The target is a Sel1 repeat family protein from Actinobacillus porcinus.

Target sequence: MTLRKTLLSTLLLSFALAGNVYAETAKEKFDRAYQYIQQQNYQAAFPLFKELAEQGNAKAQAVLGLMYILGQGVRQNDASAKMWIGKACDNGEQKACDFYHKLNEGK

Starting minibinder sequence: SDEDEENLTPEERERGRRLTRRVIKRLFDFFFEDDAEDPEEQLREIISLLESLIRFLEDTGVDSSLLNILYYTLEILEEILKEKQ

The predicted pose of the binder on its target:
């Protein structure tokens, strides 16, 4: 009885800690954020891409940089754009590297 | 006190919004699309649309702060295209 209740409590805690199984994956969040871009709902897209970018997603970092360049979903800001596009380049997004090189030249 | 800004009809404003939406969509698509059939031609198309929007805004006398952002973006894309040739 006591051991059985202890095992059940441990299993429930493990299931609660594994609640990530039912949480939205990074890929699902990215897909949802991209759908917001396609709907031109940049205000809804911005917080999702920001969260993904902070977690190191290179494509999200590049997109966030473009949102800052264009002032879409966030107030326009060149310094923030350069920072995020540079991170995207460092994380392997080649299109961001091409952009980053131009952002650094003559700036 | 100048008459340049007063010539926009509702139809001209809607055309400007539509062109702006198209330019922005193509810029995001450029970053999302990994398998473009002809990436150089895709970039030329974006540049052409961006030039059209800039020309529209200049002709209609609209706020120059947006123009600065668009010129900056155009310069970047043109240099990227130049380096791929």
């Amino acid at each position: 009885m006591t051991l059985r209740k202890t095992l059940l409590s441990t299993l429930l805690l493990s299931f609660a800690l594994a609640g990530n199984v039912y949480a939205e994956t990074a890929k699902e969040k990215f897909d949802r954020a991209y759908q917001y871009i396609q709907q031109q709902n940049y205000q809804a897209a911005f917080p999702l891409f920001k969260e993904l970018a902070e977690q190191g997603n290179a494509k999200a970092q590049a997109v966030l940089g473009l949102m800052y360049i264009l002032g879409q979903g966030v107030r326009q800001n060149d310094a923030s754009a350069k920072m995020w596009i540079g991170k995207a380049c460092d994380n392997g997004e080649q299109k961001a590297c091409d952009f980053y090189h131009k952002l650094n030249e003559g700036k | 006190s100048d008459e340049d800004e007063e010539n926009l009809t509702p139809e001209e404003r809607e055309r400007g919004r539509r062109l702006t939406r198209r330019v922005i969509k193509r810029l995001f698509d450029f970053f999302f699309e990994d398998d473009a059939e002809d990436p150089e031609e895709q970039l030329r198309e974006i540049i052409s649309l961006l030039e059209s929007l800039i020309r529209f805004l200049e002709d209609t006398g609209v706020d120059s702060s947006l123009l600065n952002i668009l010129y900056y973006t155009l310069e970047i894309l043109e240099e990227i295209l130049k380096e791929k040739q």

All structures and effects described here are predicted by modelling, and none has been checked by experiment.

The first design carries Asp34Lys and is a much poorer predicted binder than the starting sequence. In the starting complex, Asp34 lies in the loop after the binder's first helix and forms a salt bridge with target Lys59, although it is also close to target Glu93. The lysine design yields no reliable binding pose, so its contacts cannot be interpreted. A plausible cause is that reversing the charge turns attraction to Lys59 into repulsion.

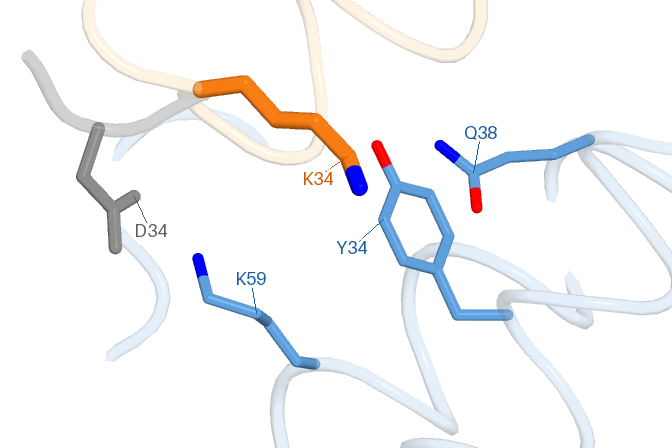
Asp34Lys, laid onto the earlier design's pose near target Tyr34, Gln38 and Lys59, with the old side chain in gray, the new one in orange and target residues in blue. Dashes in these pictures mark polar contacts in a single prediction; the text follows the consensus of the predictions, so the two can differ.

Lys84Arg, in the binder's third helix, leaves predicted binding essentially unchanged. The lysine forms a salt bridge with target Asp98, whereas the arginine only grazes Asp98 and Lys95. That particular bridge therefore seems to contribute little, and the starting sequence remains the incumbent.

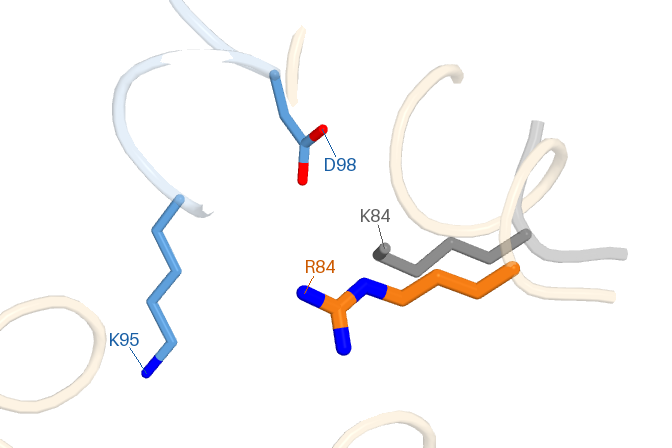
Lys84Arg, shown with target Lys95 and Asp98.

Lys25Gln is predicted to strengthen binding greatly. Lys25, in the first helix, has no persistent contact with the target, but the glutamine hydrogen-bonds to target Tyr34 and rests against Gln38. Elsewhere, binder Ile69 gains contact with target Ile69, and binder Phe32 loses contact with target Ile37. A neutral amide, able both to donate and to accept hydrogen bonds, probably suits this uncharged polar patch better than a long cationic side chain. This design becomes the incumbent.

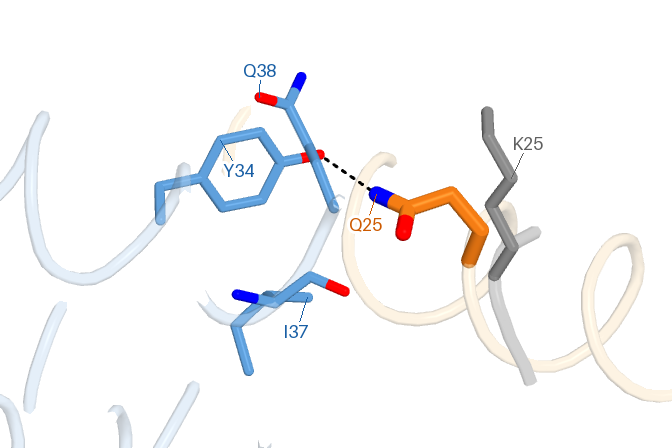
Lys25Gln, shown with target Tyr34, Ile37 and Gln38.

With Leu27Ile, the design is a far poorer predicted binder. Leu27, also in the first helix, lies against target Leu70, while the isoleucine meets Leu66 instead. The two side chains are isomers of similar hydrophobicity, which points to shape: branching next to the backbone may fit this site, or the helix itself, less well. Leucine is retained.

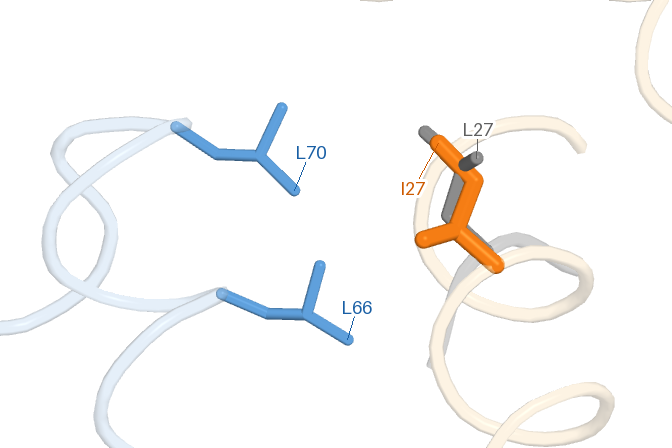
Leu27Ile, shown with target Leu66 and Leu70.

Phe30Tyr, near the end of the first helix, gives a better predicted binder. Both residues lie against target Lys95 and hydrogen-bond to it through the backbone, so the contacts do not explain the gain. The added hydroxyl may simply make the ring more compatible with a charged, partly exposed surface. The edit joins Lys25Gln in the incumbent.

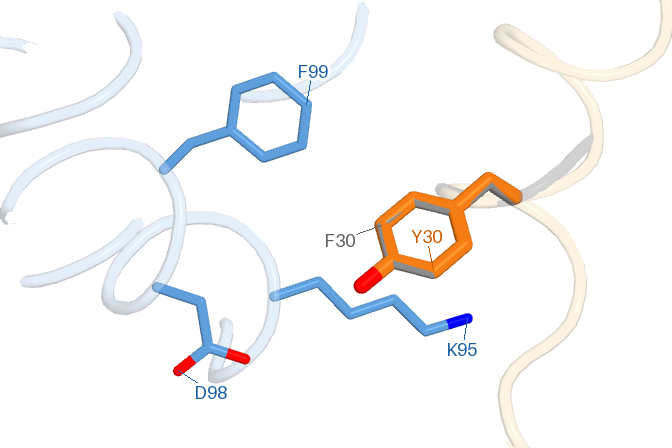
Phe30Tyr, shown with target Lys95, Asp98 and Phe99.

Asp34Phe is predicted to weaken binding severely. The loop gives up its salt bridge with target Lys59, and the ring lies against Lys59 and Glu93, while binder Leu27 picks up target Leu66. Although the edit removes an acid from the vicinity of Glu93, a nonpolar ring appears to be a poor substitute for a carboxylate among these charged residues. It is not carried forward.

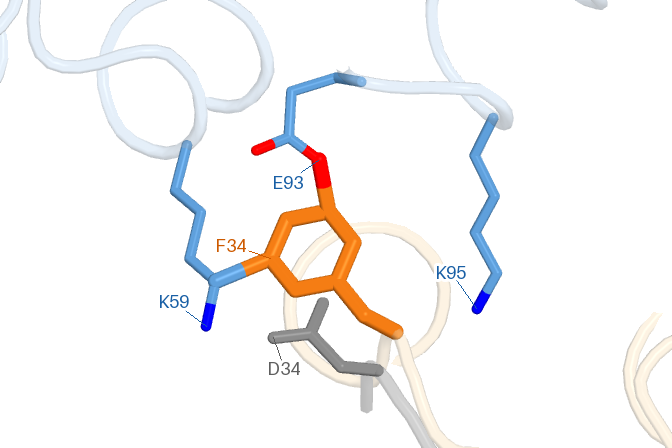
Asp34Phe, shown with target Lys59, Glu93 and Lys95.

The Ile24Phe design is a much poorer predicted binder than the incumbent. Ile24, in the first helix, touches target Tyr42 and Gln72; the phenylalanine keeps these and extends to Ile37, Leu66, Met67 and Leu70. However, binder Phe28, a helical turn away, loses Tyr42, Leu66 and Met67, and new contacts from binder Arg21, Leu27 and Phe32 do not compensate. In this background the added ring seems to compete with Phe28 for the same hydrophobic surface. Isoleucine stays.

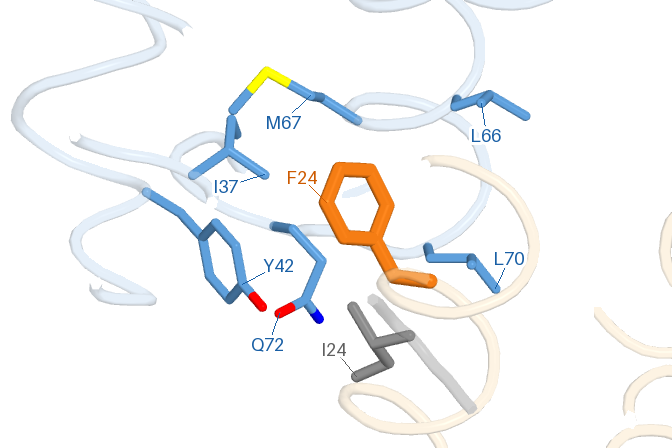
Ile24Phe, shown with target Ile37, Tyr42, Leu66, Met67, Leu70 and Gln72.

Ile69Arg, in the third helix, is predicted to strengthen binding. The arginine preserves the isoleucine's packing against target Leu70 and Gln76, and adds a hydrogen bond to the backbone of target Ile69 and a salt bridge with Asp78. Its aliphatic stem can evidently stand in for a hydrophobic residue while its charged tip reaches polar partners, which probably accounts for the gain. Meanwhile, binder Ile24 loses target Gln72, binder Leu27 loses target Leu70, and binder Asp34 is no longer close to target Glu93. This design is the new incumbent.

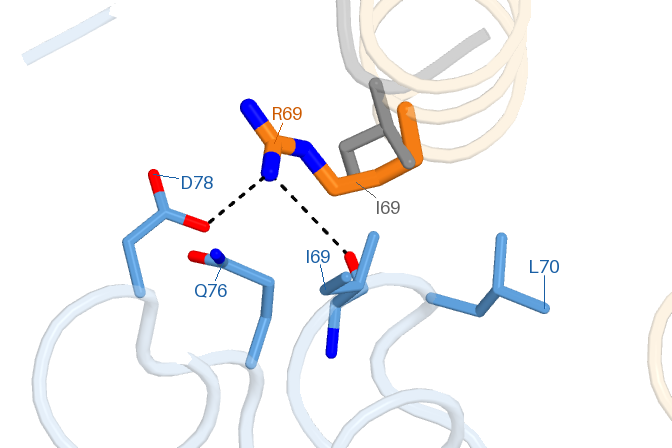
Ile69Arg, shown with target Ile69, Leu70, Gln76 and Asp78.

Asp34Tyr yields a poorer predicted binder. In this incumbent the aspartate touches target Lys59 without forming a salt bridge, and the tyrosine touches the same residue, while binder Gln25 loses its hydrogen bond to target Tyr34. A hydroxyl does not make a ring acceptable here, suggesting that the loop benefits from the small size or negative charge of aspartate even without a direct ion pair. The edit is dropped.

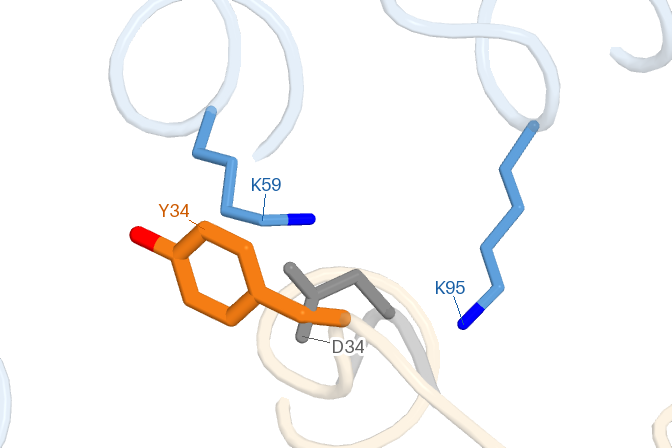
Asp34Tyr, shown with target Lys59 and Lys95.

Phe28His is also predicted to weaken binding. From the first helix, Phe28 reaches into a hydrophobic patch formed by target Ile37, Tyr42, Val63, Leu66 and Met67. Histidine retains only Ile37 and Leu66 from this set and adds a hydrogen bond to Gln72. That bond apparently cannot repay the nonpolar packing lost with the smaller, more polar ring, and phenylalanine is kept.

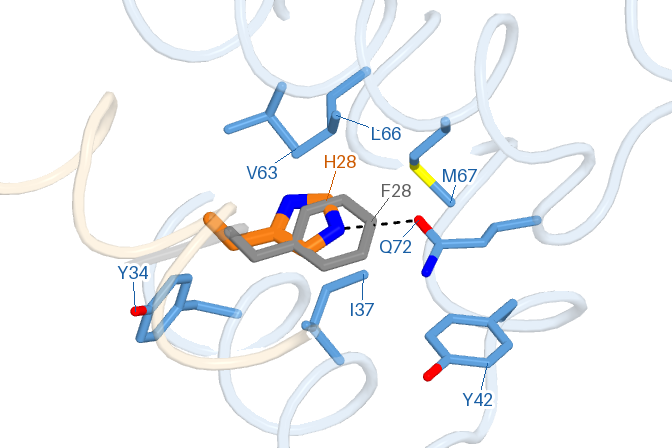
Phe28His, shown with target Tyr34, Ile37, Tyr42, Val63, Leu66, Met67 and Gln72.

The design with Arg21His is a poorer predicted binder. Arg21, earlier in the first helix, rests on target Gln40, and the histidine touches both Gln40 and Gln38. Binder Ile24 regains target Gln72, and binder Asp34 again approaches the like-charged target Glu93. These changes offer no clear explanation, though the lower helix propensity of histidine could contribute. The incumbent keeps its arginine.

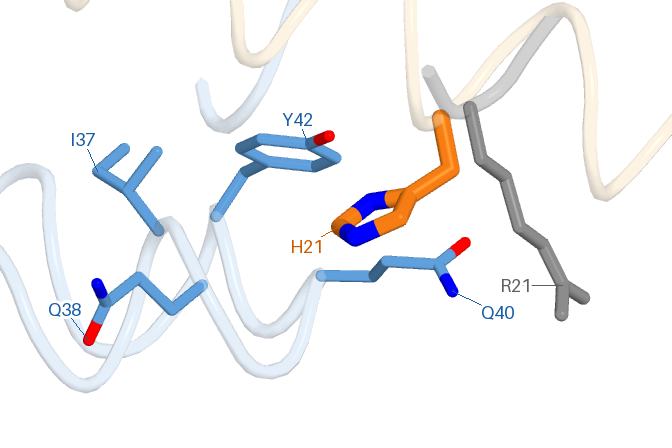
Arg21His, shown with target Ile37, Gln38, Gln40 and Tyr42.

Glu83Tyr has no appreciable effect on predicted binding. Near the end of the third helix, Glu83 forms a salt bridge with target Lys102 but sits close to target Glu105. The tyrosine instead packs against and hydrogen-bonds to target His101, while binder Glu79 comes near Glu105. One mix of favorable and unfavorable interactions seems to replace another, and the incumbent stands.

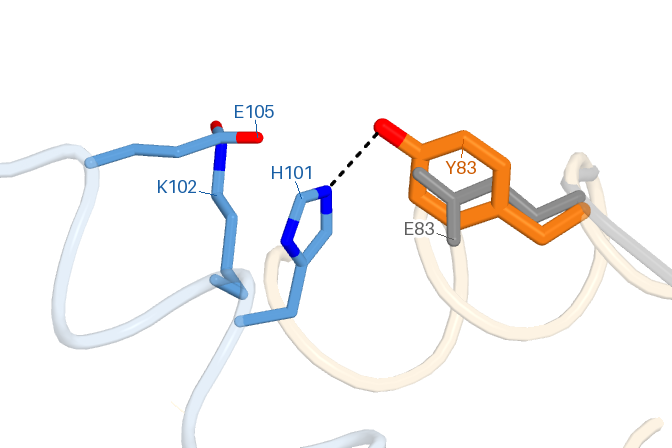
Glu83Tyr, shown with target His101, Lys102 and Glu105.

Phe32Leu, at the end of the first helix, produces a better predicted binder. Leucine contacts the same target residues as phenylalanine, namely Phe30, Tyr34, Phe49 and Val63, and binder Gln25 loses its hydrogen bond to Tyr34. The contacts alone do not account for the improvement, but a smaller, more adaptable side chain may settle more easily into this largely aromatic pocket. The design becomes the incumbent.

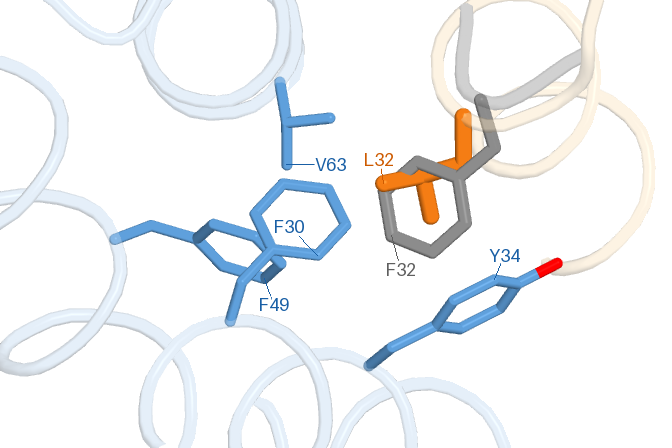
Phe32Leu, shown with target Phe30, Tyr34, Phe49 and Val63.

Arg69Thr is predicted to weaken binding. Threonine touches target Ile69 and Leu70 but gives up the hydrogen bond to the Ile69 backbone, the contact with Gln76 and the salt bridge with Asp78. In the first helix, binder Ile24 and Phe28 gain target Gln72 and Leu32 gains target Ile37, while Gln25 loses target Gln38. Like the original isoleucine, threonine probably lacks the reach and charge to engage the polar partners, so arginine remains.

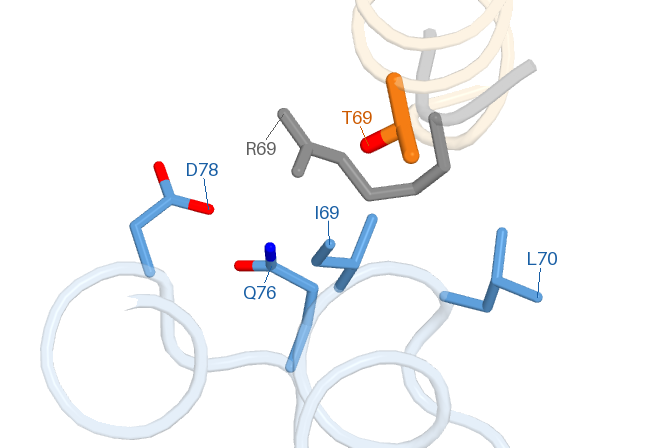
Arg69Thr, shown with target Ile69, Leu70, Gln76 and Asp78.

Asp34Leu gives a poorer predicted binder. The aspartate now makes only marginal contact with target Lys95, whereas leucine lies against Lys59. Binder Gln25 and Gln42 gain hydrogen bonds to target Tyr34 and Lys95, respectively, but binder Glu33 loses its backbone hydrogen bond to Lys59. Binder Tyr30 and Leu32 also lose target Phe99 and Phe49, and binder Glu79 nears target Glu105. Every replacement tried here is larger than aspartate and lacks its negative charge, so loop geometry, attraction to the nearby lysines, or both may be at stake. Aspartate is retained.

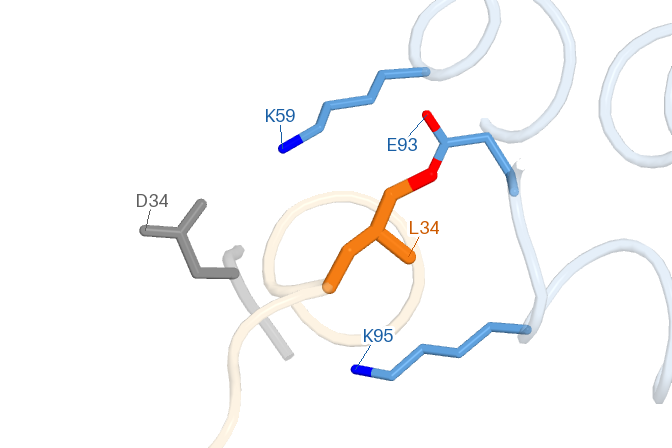
Asp34Leu, shown with target Lys59, Glu93 and Lys95.

Arg69His is predicted to weaken binding relative to the incumbent. Histidine touches only target Gln76, forfeiting the arginine's interactions with Ile69, Leu70 and Asp78. Being shorter and mostly uncharged at neutral pH, it fits the inference from isoleucine and threonine that this position needs length and positive charge. The edit is discarded.

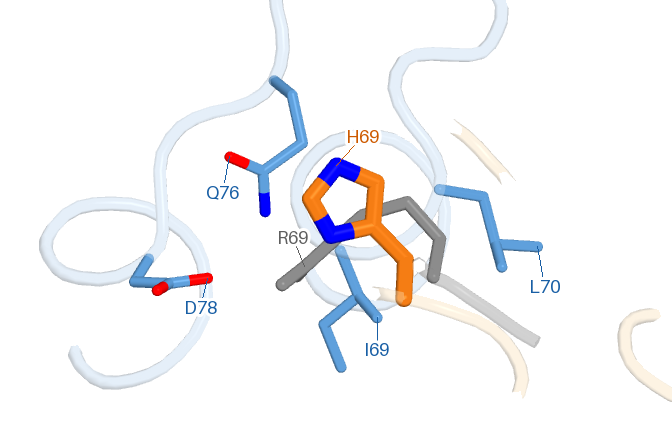
Arg69His, shown with target Ile69, Leu70, Gln76 and Asp78.

Ile24Phe, now made in an incumbent containing Arg69 and Leu32, leaves predicted binding about the same. The isoleucine touches only target Tyr42; the phenylalanine adds Leu70 and Gln72, and binder Asp35 gains a salt bridge with target Lys95. This time the ring does not reach Ile37, Leu66 or Met67, and binder Phe28 keeps its contacts. The contrast suggests that the earlier penalty came from displacing Phe28, although it does not show which intervening edit relieves it. With no gain, the incumbent is unchanged.

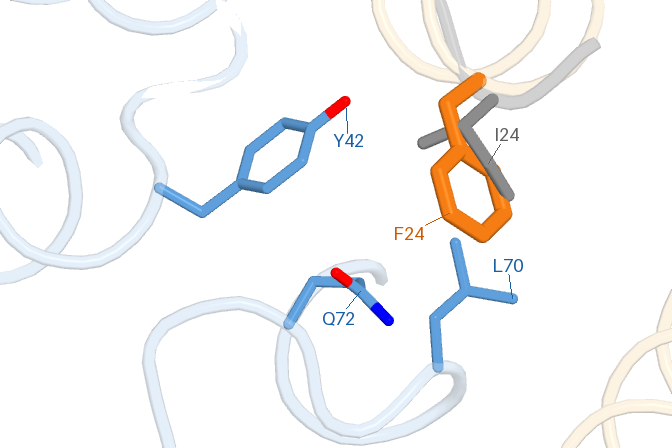
Ile24Phe, shown with target Tyr42, Leu70 and Gln72.

Leu27Phe makes the design a far poorer predicted binder. Leu27 only brushes target Leu66 and Leu70, while the phenylalanine presses against Leu66. Binder Ile24 gains target Leu70 and Gln72, and Leu32 gains target Ile37, but Gln25 loses target Gln38, Asp29 loses its hydrogen bond to target Tyr34, and Tyr30 loses target Phe99. Together with the isoleucine result, this suggests that leucine's shape helps seat the first helix despite its light contact. Leucine is kept.

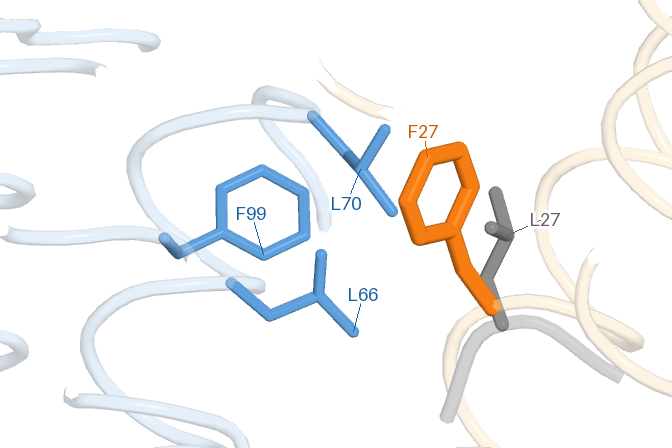
Leu27Phe, shown with target Leu66, Leu70 and Phe99.

The best design overall combines Lys25Gln, Phe30Tyr, Phe32Leu and Ile69Arg. It is a much better predicted binder than the starting sequence, and its interface is modelled with confidence.

Final sequence: SDEDEENLTPEERERGRRLTRRVIQRLFDYFLEDDAEDPEEQLREIISLLESLIRFLEDTGVDSSLLNRLYYTLEILEEILKEKQ

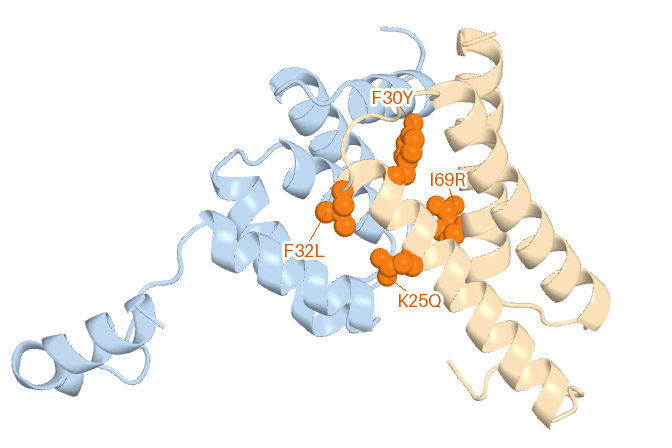
The final complex, with the target in pale blue, the binder in pale orange and the side chains that differ from the start as orange spheres.

Against this target, the predictions favor a hydrophobic core supplied mainly by the binder's first helix. Position 28 prefers phenylalanine to histidine on the patch around target Ile37, Tyr42 and Met67, and position 32 prefers leucine to phenylalanine beside target Phe30 and Phe49. Binder Phe31 covers target Ala62, Leu66, Lys95 and Phe99, and the third helix's Tyr72, Ile76, Leu77 and Ile80 cover the surface around target Phe99 and Leu103, though none of these was varied.

Around that core, the predictions favor binder Gln25 beside target Gln38, Tyr30 against target Lys95, Arg21 near target Gln40, a small acidic residue at loop position 34, and a long cationic side chain at position 69 that reaches target Asp78. The salt bridges from binder positions 83 and 84 appear replaceable. The changes to avoid are basic or bulky residues at 34, shorter ones at 69, isoleucine or phenylalanine in place of Leu27, and added bulk at 24 wherever it displaces Phe28.